# Shaping a minibinder against a bacterial dihydrofolate reductase

The target was dihydrofolate reductase from an Actinomycetota bacterium, an enzyme that regenerates tetrahydrofolate. The site combined a helix with a nearby stretch of strand, loop and short helix. All structures and binding effects described here were computed, and none was measured in a laboratory.

Target sequence: MKLSDIYDVNIILATDAKFGISLSGVIPWNISEDMQYFRVTTSTHGEDKQNILLMGRKTWEYMGRKSVLNGGRRILVITTHPERLPEGVLGARTVEEVGSILASLKDIHRVWVCGGRDIYNLFLSRGDYRMIYWNKIDADFGCDNRVFLMETAFICESSEFVVDKKTGKMVELLYYKTPVE

Starting binder, 69 residues: MSKLSKEEILKFLAKFAYEAALAFLGDPEKLEKYKEELWEQFKEEYPEVTKEEFDKLFKEVIEKVKKEQ

Predicted complex (target, then binder):
């Protein structure tokens, strides 16, 4: 059974021009507009509803250290060792367990799949999503960790030139989504 | 980390081919461009799959979706 048959499951990610998401376990860019887009998009919900951020353990640890997860969103971590998570962080070993946990929660608006690679590939290969939100940073950051994304399957809704704070370089940030239909 | 069998790799590929068919069955240029993009990324990750196997599977999935429509 797919979670997206019941819940509004969406994948959200940023990649470089080579479909890379990280280099040696860290994000090799720092682009304020991309982080703000993530924060606003994943925090938007209907009145009296909540959003769920679904991610792997390594992604959760990285984002927690960056304070990206501050903002009142409910976190669910997919990990083989959910018992090691601190109190207040929901954990599941399988997609089936994620489904059981979601059924125990009230008023879910959207479920946001936030990575990393194994979690992206899990949901992509199952077709377990309704929409993909993809921010492409049009430069090569030398990533060693990639996802499968076919640009032909997306509509570019807008773009802007932004500054990567790690290198000081100006790069183009393209905002892609899968078609609504 | 366990390695995927070739069969598991081909099932993974079939998922992308199925999504391409749902989106682009009526647009042969986009379907072909999607296929090219997929192959360029796939061959680097899964070198044990030949282009001939990739093409055959992609065609089979496209034909399956045509029959379902």
């Amino acid at each position: 059974m797919k979670l997206s048959d019941i819940y509004d499951v969406n994948i959200i990610l940023a990649t470089d021009a080579k479909f890379g998401i990280s280099l040696s376990g860290v994000i090799p860019w720092n682009i304020s507009e991309d982080m703000q887009y993530f924060r606003v998009t994943t925090s938007t919900h209907g009145e009296d509803k909540q959003n769920i951020l679904l991610m792997g353990r390594k992604t959760w640890e990285y984002m927690g250290r960056k304070s990206v997860l501050n903002g009142g969103r409910r976190i669910l971590v997919i990990t083989t060792h959910p018992e090691r998570l601190p109190e207040g962080v929901l954990g599941a070993r399988t997609v089936e367990e994620v489904g059981s946990i979601l059924a125990s929660l009230k008023d879910i608006h959207r479920v946001w799949v936030c990575g990393g690679r194994d979690i992206y590939n899990l949901f992509l290969s199952r077709g377990d999503y309704r929409m993909i939100y993809w921010n492409k940073i049009d430069a090569d950051f030398g990533c060693d960790n990639r996802v499968f994304l076919m640009e032909t399957a997306f509509i570019c809704e807008s773009s802007e030139f932004v500054v990567d704070k790690k290198t000081g370089k100006m790069v183009e940030l393209l905002y892609y989504k899968t078609p609504v239909e | 980390m366990s390695k995927l069998s070739k069969e598991e790799i081909l099932k993974f590929l079939a998922k992308f081919a199925y999504e391409a068919a749902l989106a682009f069955l009526g647009d042969p240029e986009k379907l072909e461009k999607y296929k090219e993009e997929l192959w360029e990324q796939f061959k680097e990750e899964y070198p044990e799959v030949t282009k001939e196997e990739f093409d055959k599977l992609f065609k089979e999935v496209i034909e399956k979706v045509k029959k379902e429509q």

The binder's first helix lay against target Asn121, Leu124 and Ser125, while its second followed Phe148 through Ala153 and reached Arg117. Below, residues numbered above 100 belong to the target, as does Phe19; all others are the binder's.

## 1. Lys15Gly

Lys15Gly, in the first helix, was predicted to be harmful. The lysine had rested against Ser125, which glycine scarcely reached, and Lys30 lost Thr152. New contacts elsewhere apparently did not compensate, and glycine may also have loosened the helix.

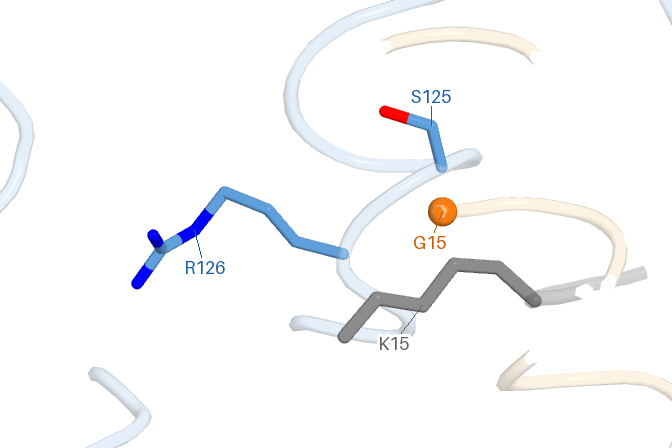
Lys15Gly near target Ser125 and Arg126, with the old side chain gray, the new one orange and target residues blue. In every panel, a dashed line is a polar contact in that particular model; the text goes by what most predictions agree on, which may be fewer bonds.

## 2. Tyr34Leu

With Tyr34Leu, in the second helix, predicted affinity fell sharply. Tyrosine had covered Met150, Thr152 and Ala153. Leucine kept the last two but missed Met150, suggesting that a smaller aliphatic group could not replace the ring.

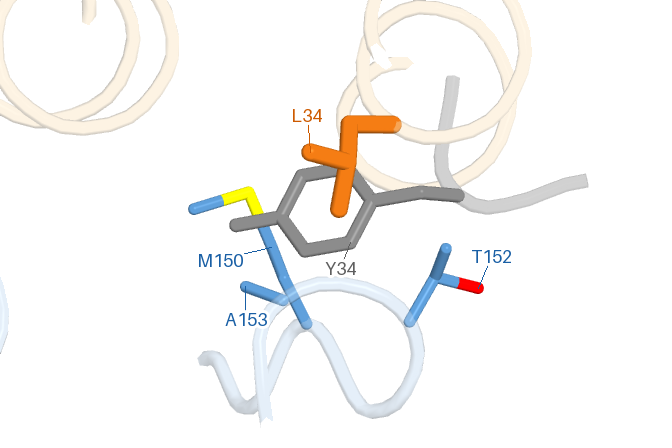
Tyr34Leu beside target Met150, Thr152 and Ala153.

## 3. Phe16Tyr, Lys30Thr and Gln41Val

Together, Phe16Tyr, Lys30Thr and Gln41Val were predicted to be very harmful, and no reliable binding arrangement emerged. Phe16 had sat among hydrophobic Leu124, Phe148 and Met150, Lys30 had touched Thr152, and Gln41 had hydrogen-bonded to the Leu149 backbone. Valine cannot make that bond, but the blame could not be apportioned.

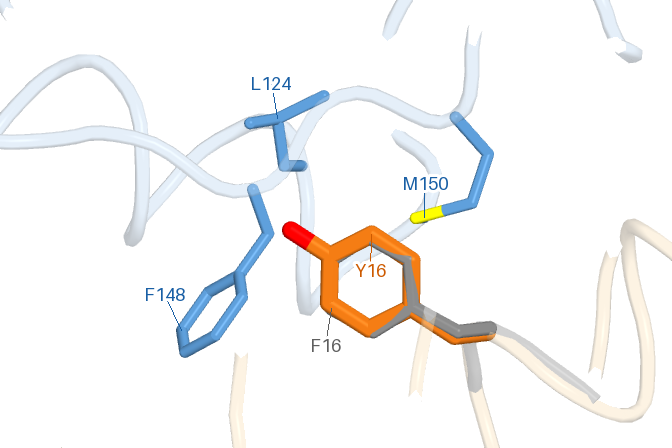
Phe16Tyr, laid onto the earlier design's pose, with target Leu124, Phe148 and Met150.

## 4. Gln41Lys

Gln41Lys, in the second helix, brought a large fall in predicted affinity. Lysine still lay against target Phe19 and Phe148, but the hydrogen bond to the Leu149 backbone disappeared. A neutral amide probably suited this greasy spot better than a charge did. Glu37 also sat close to the like-charged Glu151.

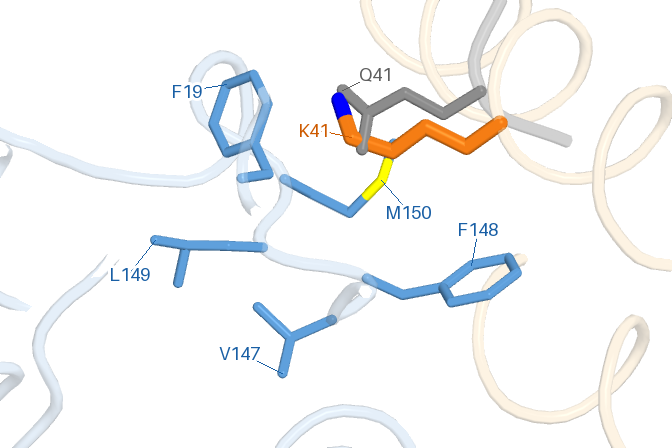
Gln41Lys with target Phe19, Phe148 and Leu149.

## 5. Met1Lys, Phe12Tyr and Lys15Asn

Predicted affinity fell with Met1Lys, Phe12Tyr and Lys15Asn. Position 1 only grazed the target either way, and Asn15 preserved the Ser125 contact. Tyr12 kept Asn121 but gave up Ser125 and Phe148, a possible cause that this combination could not isolate.

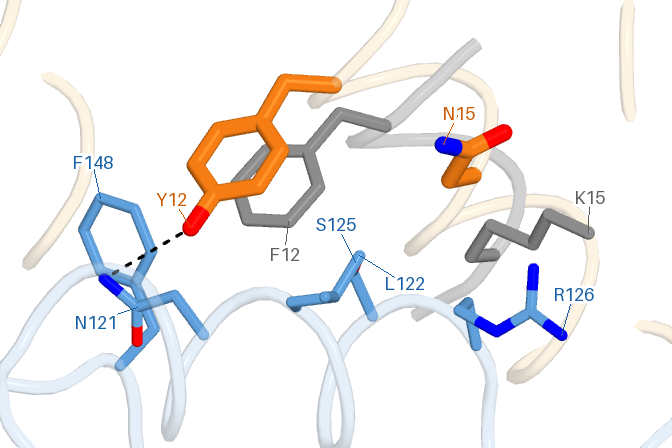
Phe12Tyr and Lys15Asn near target Asn121, Ser125 and Phe148.

## 6. Tyr34Phe

Tyr34Phe was predicted to be severely harmful. Removing only the hydroxyl from the ring that had covered Met150, Thr152 and Ala153 left the binder without a dependable placement. The hydroxyl therefore seemed important, although it had shown no hydrogen bond to the target that would explain why.

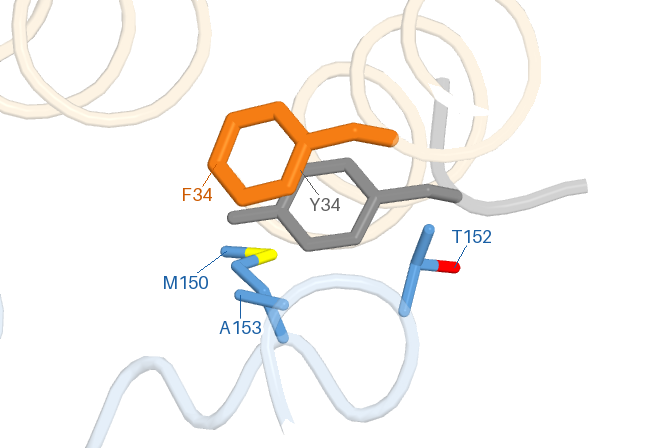
Tyr34Phe with target Met150, Thr152 and Ala153.

## 7. Glu19Gln

Predicted affinity rose with Glu19Gln, in the first helix, making this the best design so far. Glutamate had hardly reached Gly127, whereas glutamine settled against it, and Phe16 picked up Ser125. A neutral amide was plausibly easier to tuck against this loop than a carboxylate, which is costly to strip of water.

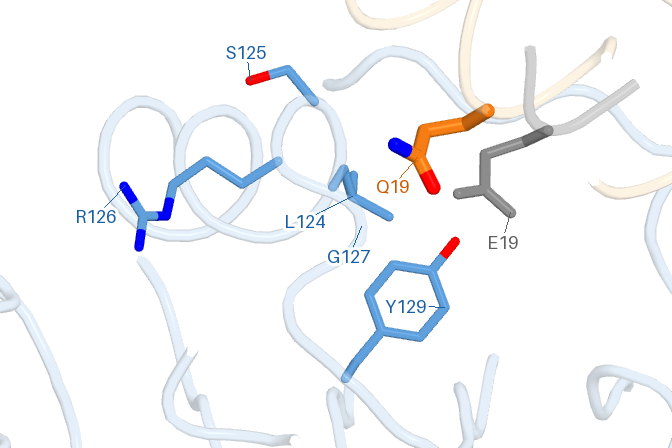
Glu19Gln near target Ser125, Arg126 and Gly127.

## 8. Glu37Phe

Built on the Gln19 design, Glu37Phe was predicted to do great harm. This second-helix glutamate had touched Met150 and Glu151 and hydrogen-bonded to the backbone of Glu151 and Thr152. Phenylalanine cannot replace those bonds, which probably explained why the complex could no longer be modelled with confidence.

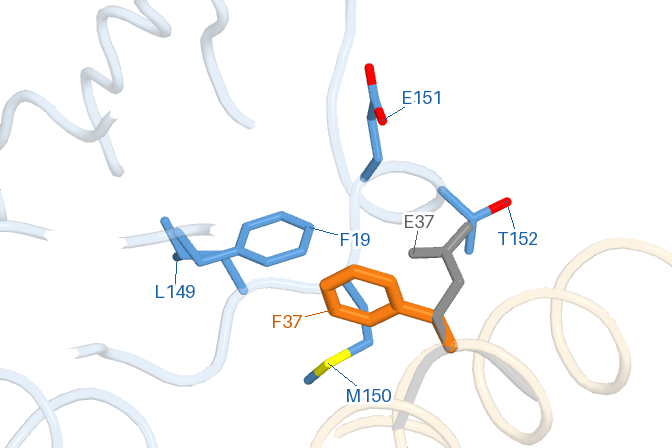
Glu37Phe, laid onto the earlier design's pose, with target Met150, Glu151 and Thr152.

## 9. Phe12Leu, Lys15Gly and Tyr18Lys

The first-helix mutations Phe12Leu, Lys15Gly and Tyr18Lys were predicted to be helpful, and all were carried forward. Leu12 retained Asn121 and Phe148, Gly15 largely released Ser125, and position 18 stayed clear of the target. Meanwhile, Gln19 gained hydrogen bonds to the Ser125 and Arg126 backbone.

Smaller neighbors may have let the glutamine approach, though no single mutation could be credited. Lys15Gly alone had lowered predicted affinity in the starting design, so either its effect depended on context or its companions outweighed it.

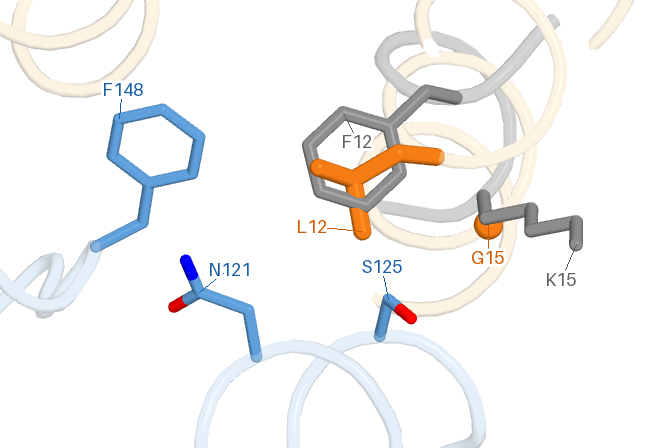
Phe12Leu and Lys15Gly with target Asn121, Ser125 and Phe148.

## 10. Leu12Ala, Tyr34Gln and Glu45Leu

Leu12Ala, Tyr34Gln and Glu45Leu sent predicted affinity steeply down, leaving the binder's position uncertain. They trimmed a side chain touching Asn121 and Phe148, removed the ring over Met150, and eliminated the charge that paired with Arg117. Any of these could have contributed.

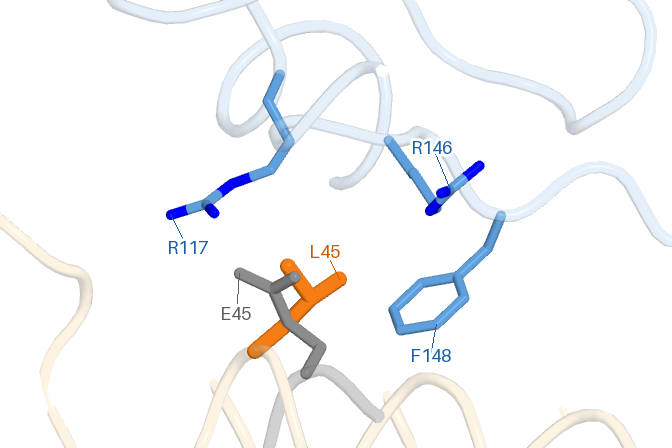
Glu45Leu near target Arg117, Arg146 and Phe148.

## 11. Gln19Thr, Glu37Phe and Glu45Arg

The combination of Gln19Thr, Glu37Phe and Glu45Arg was predicted to be highly harmful. The binder shifted, and both Thr19 and Phe37 lacked their predecessors' backbone hydrogen bonds. Phe37 lay against target Phe19, Leu149 and Met150, while Arg45 paired with Asp118 but faced the positive Arg117. The new contacts apparently could not replace the original polar ones.

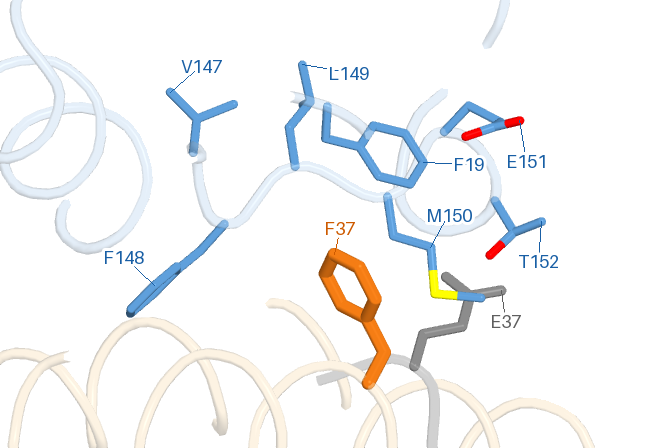
Glu37Phe with target Phe19, Leu149, Met150, Glu151 and Thr152.

## 12. Leu22Lys

Leu22Lys, in the first helix, lowered predicted affinity. Both side chains touched Val180, so the contacts offered no explanation, though leucine is the more natural partner for a nonpolar valine.

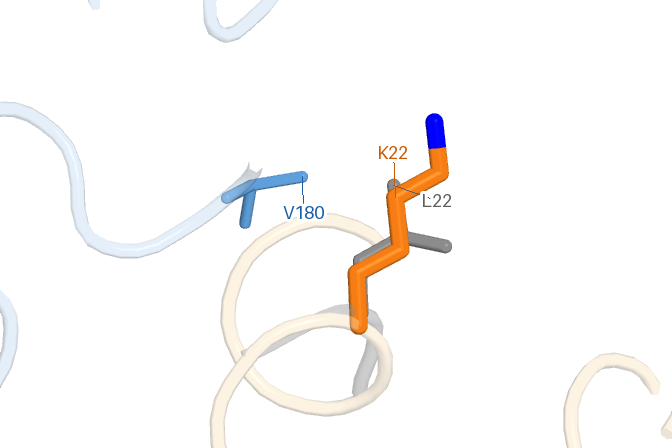
Leu22Lys beside target Val180.

## 13. Ala23Arg

Ala23Arg was predicted to be helpful and became the best design so far. Alanine had touched Pro179 from the first helix; arginine instead reached Ala153, lying against it and hydrogen-bonding to its backbone. That bond seemed to outweigh the loss of Gln19's interactions with Arg126 and Leu22's with Val180.

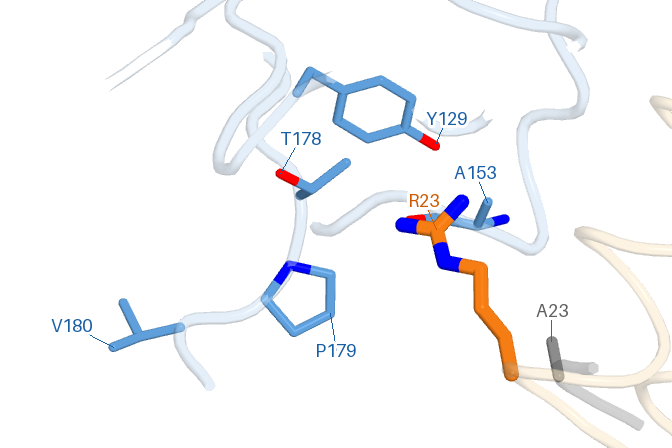
Ala23Arg near target Ala153 and Pro179.

## 14. Glu45Lys

In the Arg23 design, Glu45Lys made predicted affinity plunge. The Phe148 contact survived, but the second helix's salt bridge to Arg117 became a pairing of like charges, the likeliest cause. Gln19 also lost its bond to the Ser125 backbone.

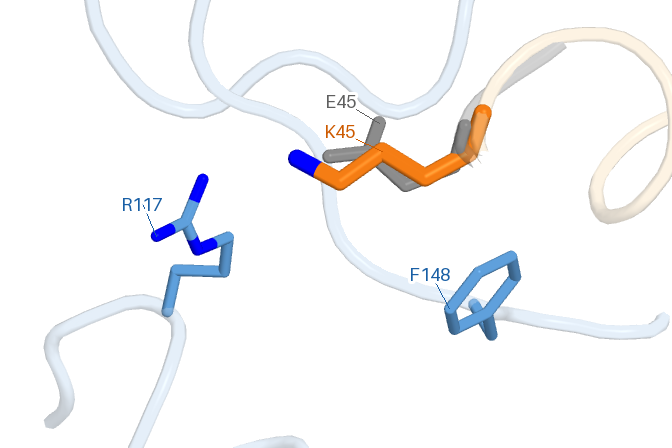
Glu45Lys with target Arg117 and Phe148.

## 15. Phe24Asn, Glu37Tyr and Glu45Arg

A large drop in predicted affinity followed Phe24Asn, Glu37Tyr and Glu45Arg. Asn24 abandoned Thr152 and Ala153, and Arg45 confronted Arg117. Tyr37 traded the bonds to Glu151 and Thr152 for one to the Leu149 backbone, which Gln41 lost. Arg23's backbone bond went too, so the damage was widespread.

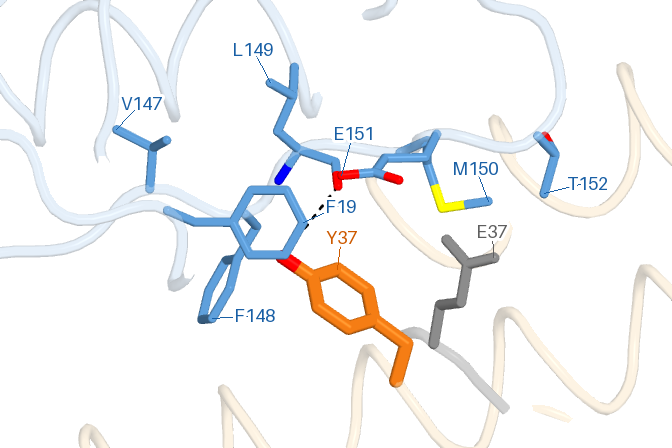
Glu37Tyr with target Phe19, Leu149, Glu151 and Thr152.

## 16. Leu12Ser, Tyr34Val and Gln41Met

Leu12Ser, Tyr34Val and Gln41Met were jointly predicted to be very harmful. Ser12 let go of Asn121, and although Val34 still reached Met150, Phe16 and Glu37 no longer did. Met41 kept target Phe19 and Phe148 but lacked the Leu149 hydrogen bond, echoing Gln41Lys without proving the same cause.

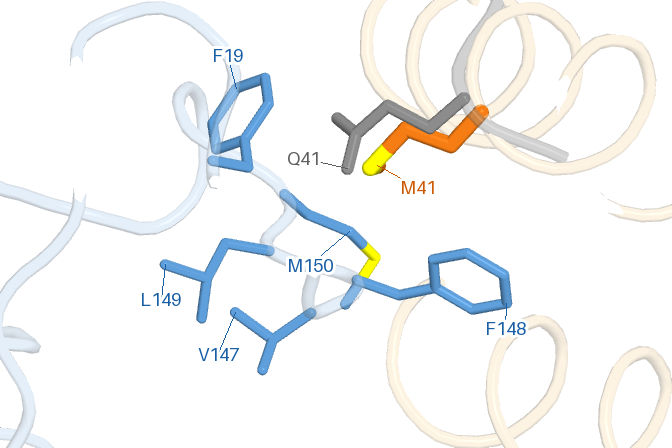
Gln41Met with target Phe19, Phe148 and Leu149.

## 17. Arg23Gln

Arg23Gln was predicted to be harmless, with affinity about level, and Arg23 stayed. Glutamine reproduced both the contact with Ala153 and the bond to its backbone. This suggested that reach and hydrogen bonding mattered here more than positive charge.

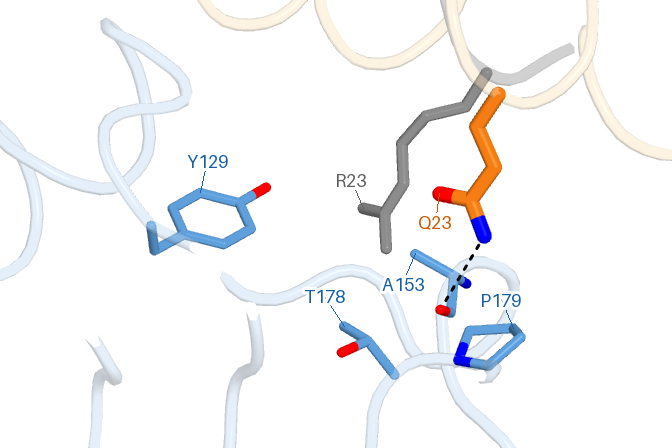
Arg23Gln near target Ala153 and Pro179.

## 18. Met1Phe, Phe16Val and Gln41Leu

Predicted affinity fell heavily with Met1Phe, Phe16Val and Gln41Leu, and no trustworthy complex resulted. Met1 had made no lasting contact, so suspicion rested on shrinking Phe16, which had spanned Leu124, Ser125, Phe148 and Met150, and on removing Gln41's amide. Their effects could not be separated.

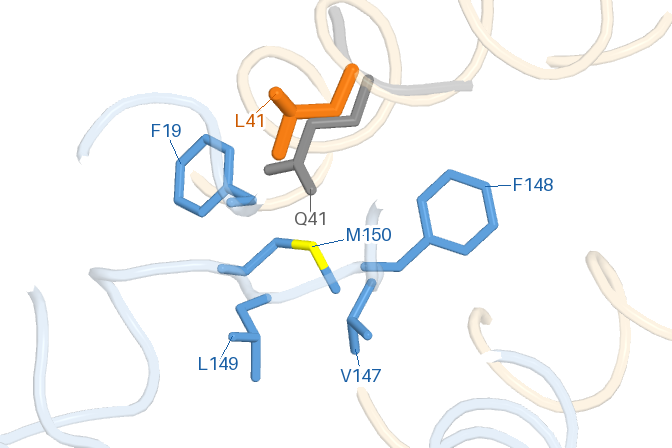
Gln41Leu, laid onto the earlier design's pose, with target Phe19, Phe148 and Leu149.

## What the target wants from a binder

Candidate 13 was the best overall, carrying Phe12Leu, Lys15Gly, Tyr18Lys, Glu19Gln and Ala23Arg. Its interface was modelled confidently, and its predicted affinity was far above the starting design's.

Final sequence: MSKLSKEEILKLLAGFAKQAALRFLGDPEKLEKYKEELWEQFKEEYPEVTKEEFDKLFKEVIEKVKKEQ

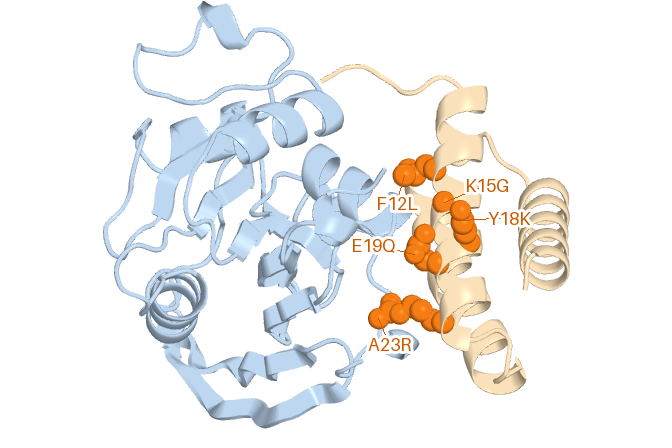
The final complex, with the target pale blue, the binder pale orange and side chains that differ from the start as orange spheres.

The predictions favored a hydrophobic center surrounded by well-placed polar groups. Binder Phe16, Leu38, Phe42 and Tyr46 covered the patch formed by target Leu124, Phe148 and Met150, while Phe24 lay on Thr152 and Ala153, though none was tested alone. Position 34 needed tyrosine beside Met150, with neither leucine nor phenylalanine an adequate substitute.

The second helix did best with Glu37 bonding to the Glu151 and Thr152 backbone, Gln41 bonding to the Leu149 backbone, and Glu45 pairing with Arg117. The first helix benefited from neutral Gln19 near Ser125 and Gly127, and from a long hydrogen-bond donor at position 23, arginine or glutamine, reaching Ala153. Leu12, Gly15 and Lys18 were supported only as a set.

The predictions argued against an aromatic ring at position 37, lysine at 22 or 41, and a positive charge at 45. Above all, they disfavored giving up the second helix's hydrogen bonds or salt bridge, even when the replacement still packed against the target.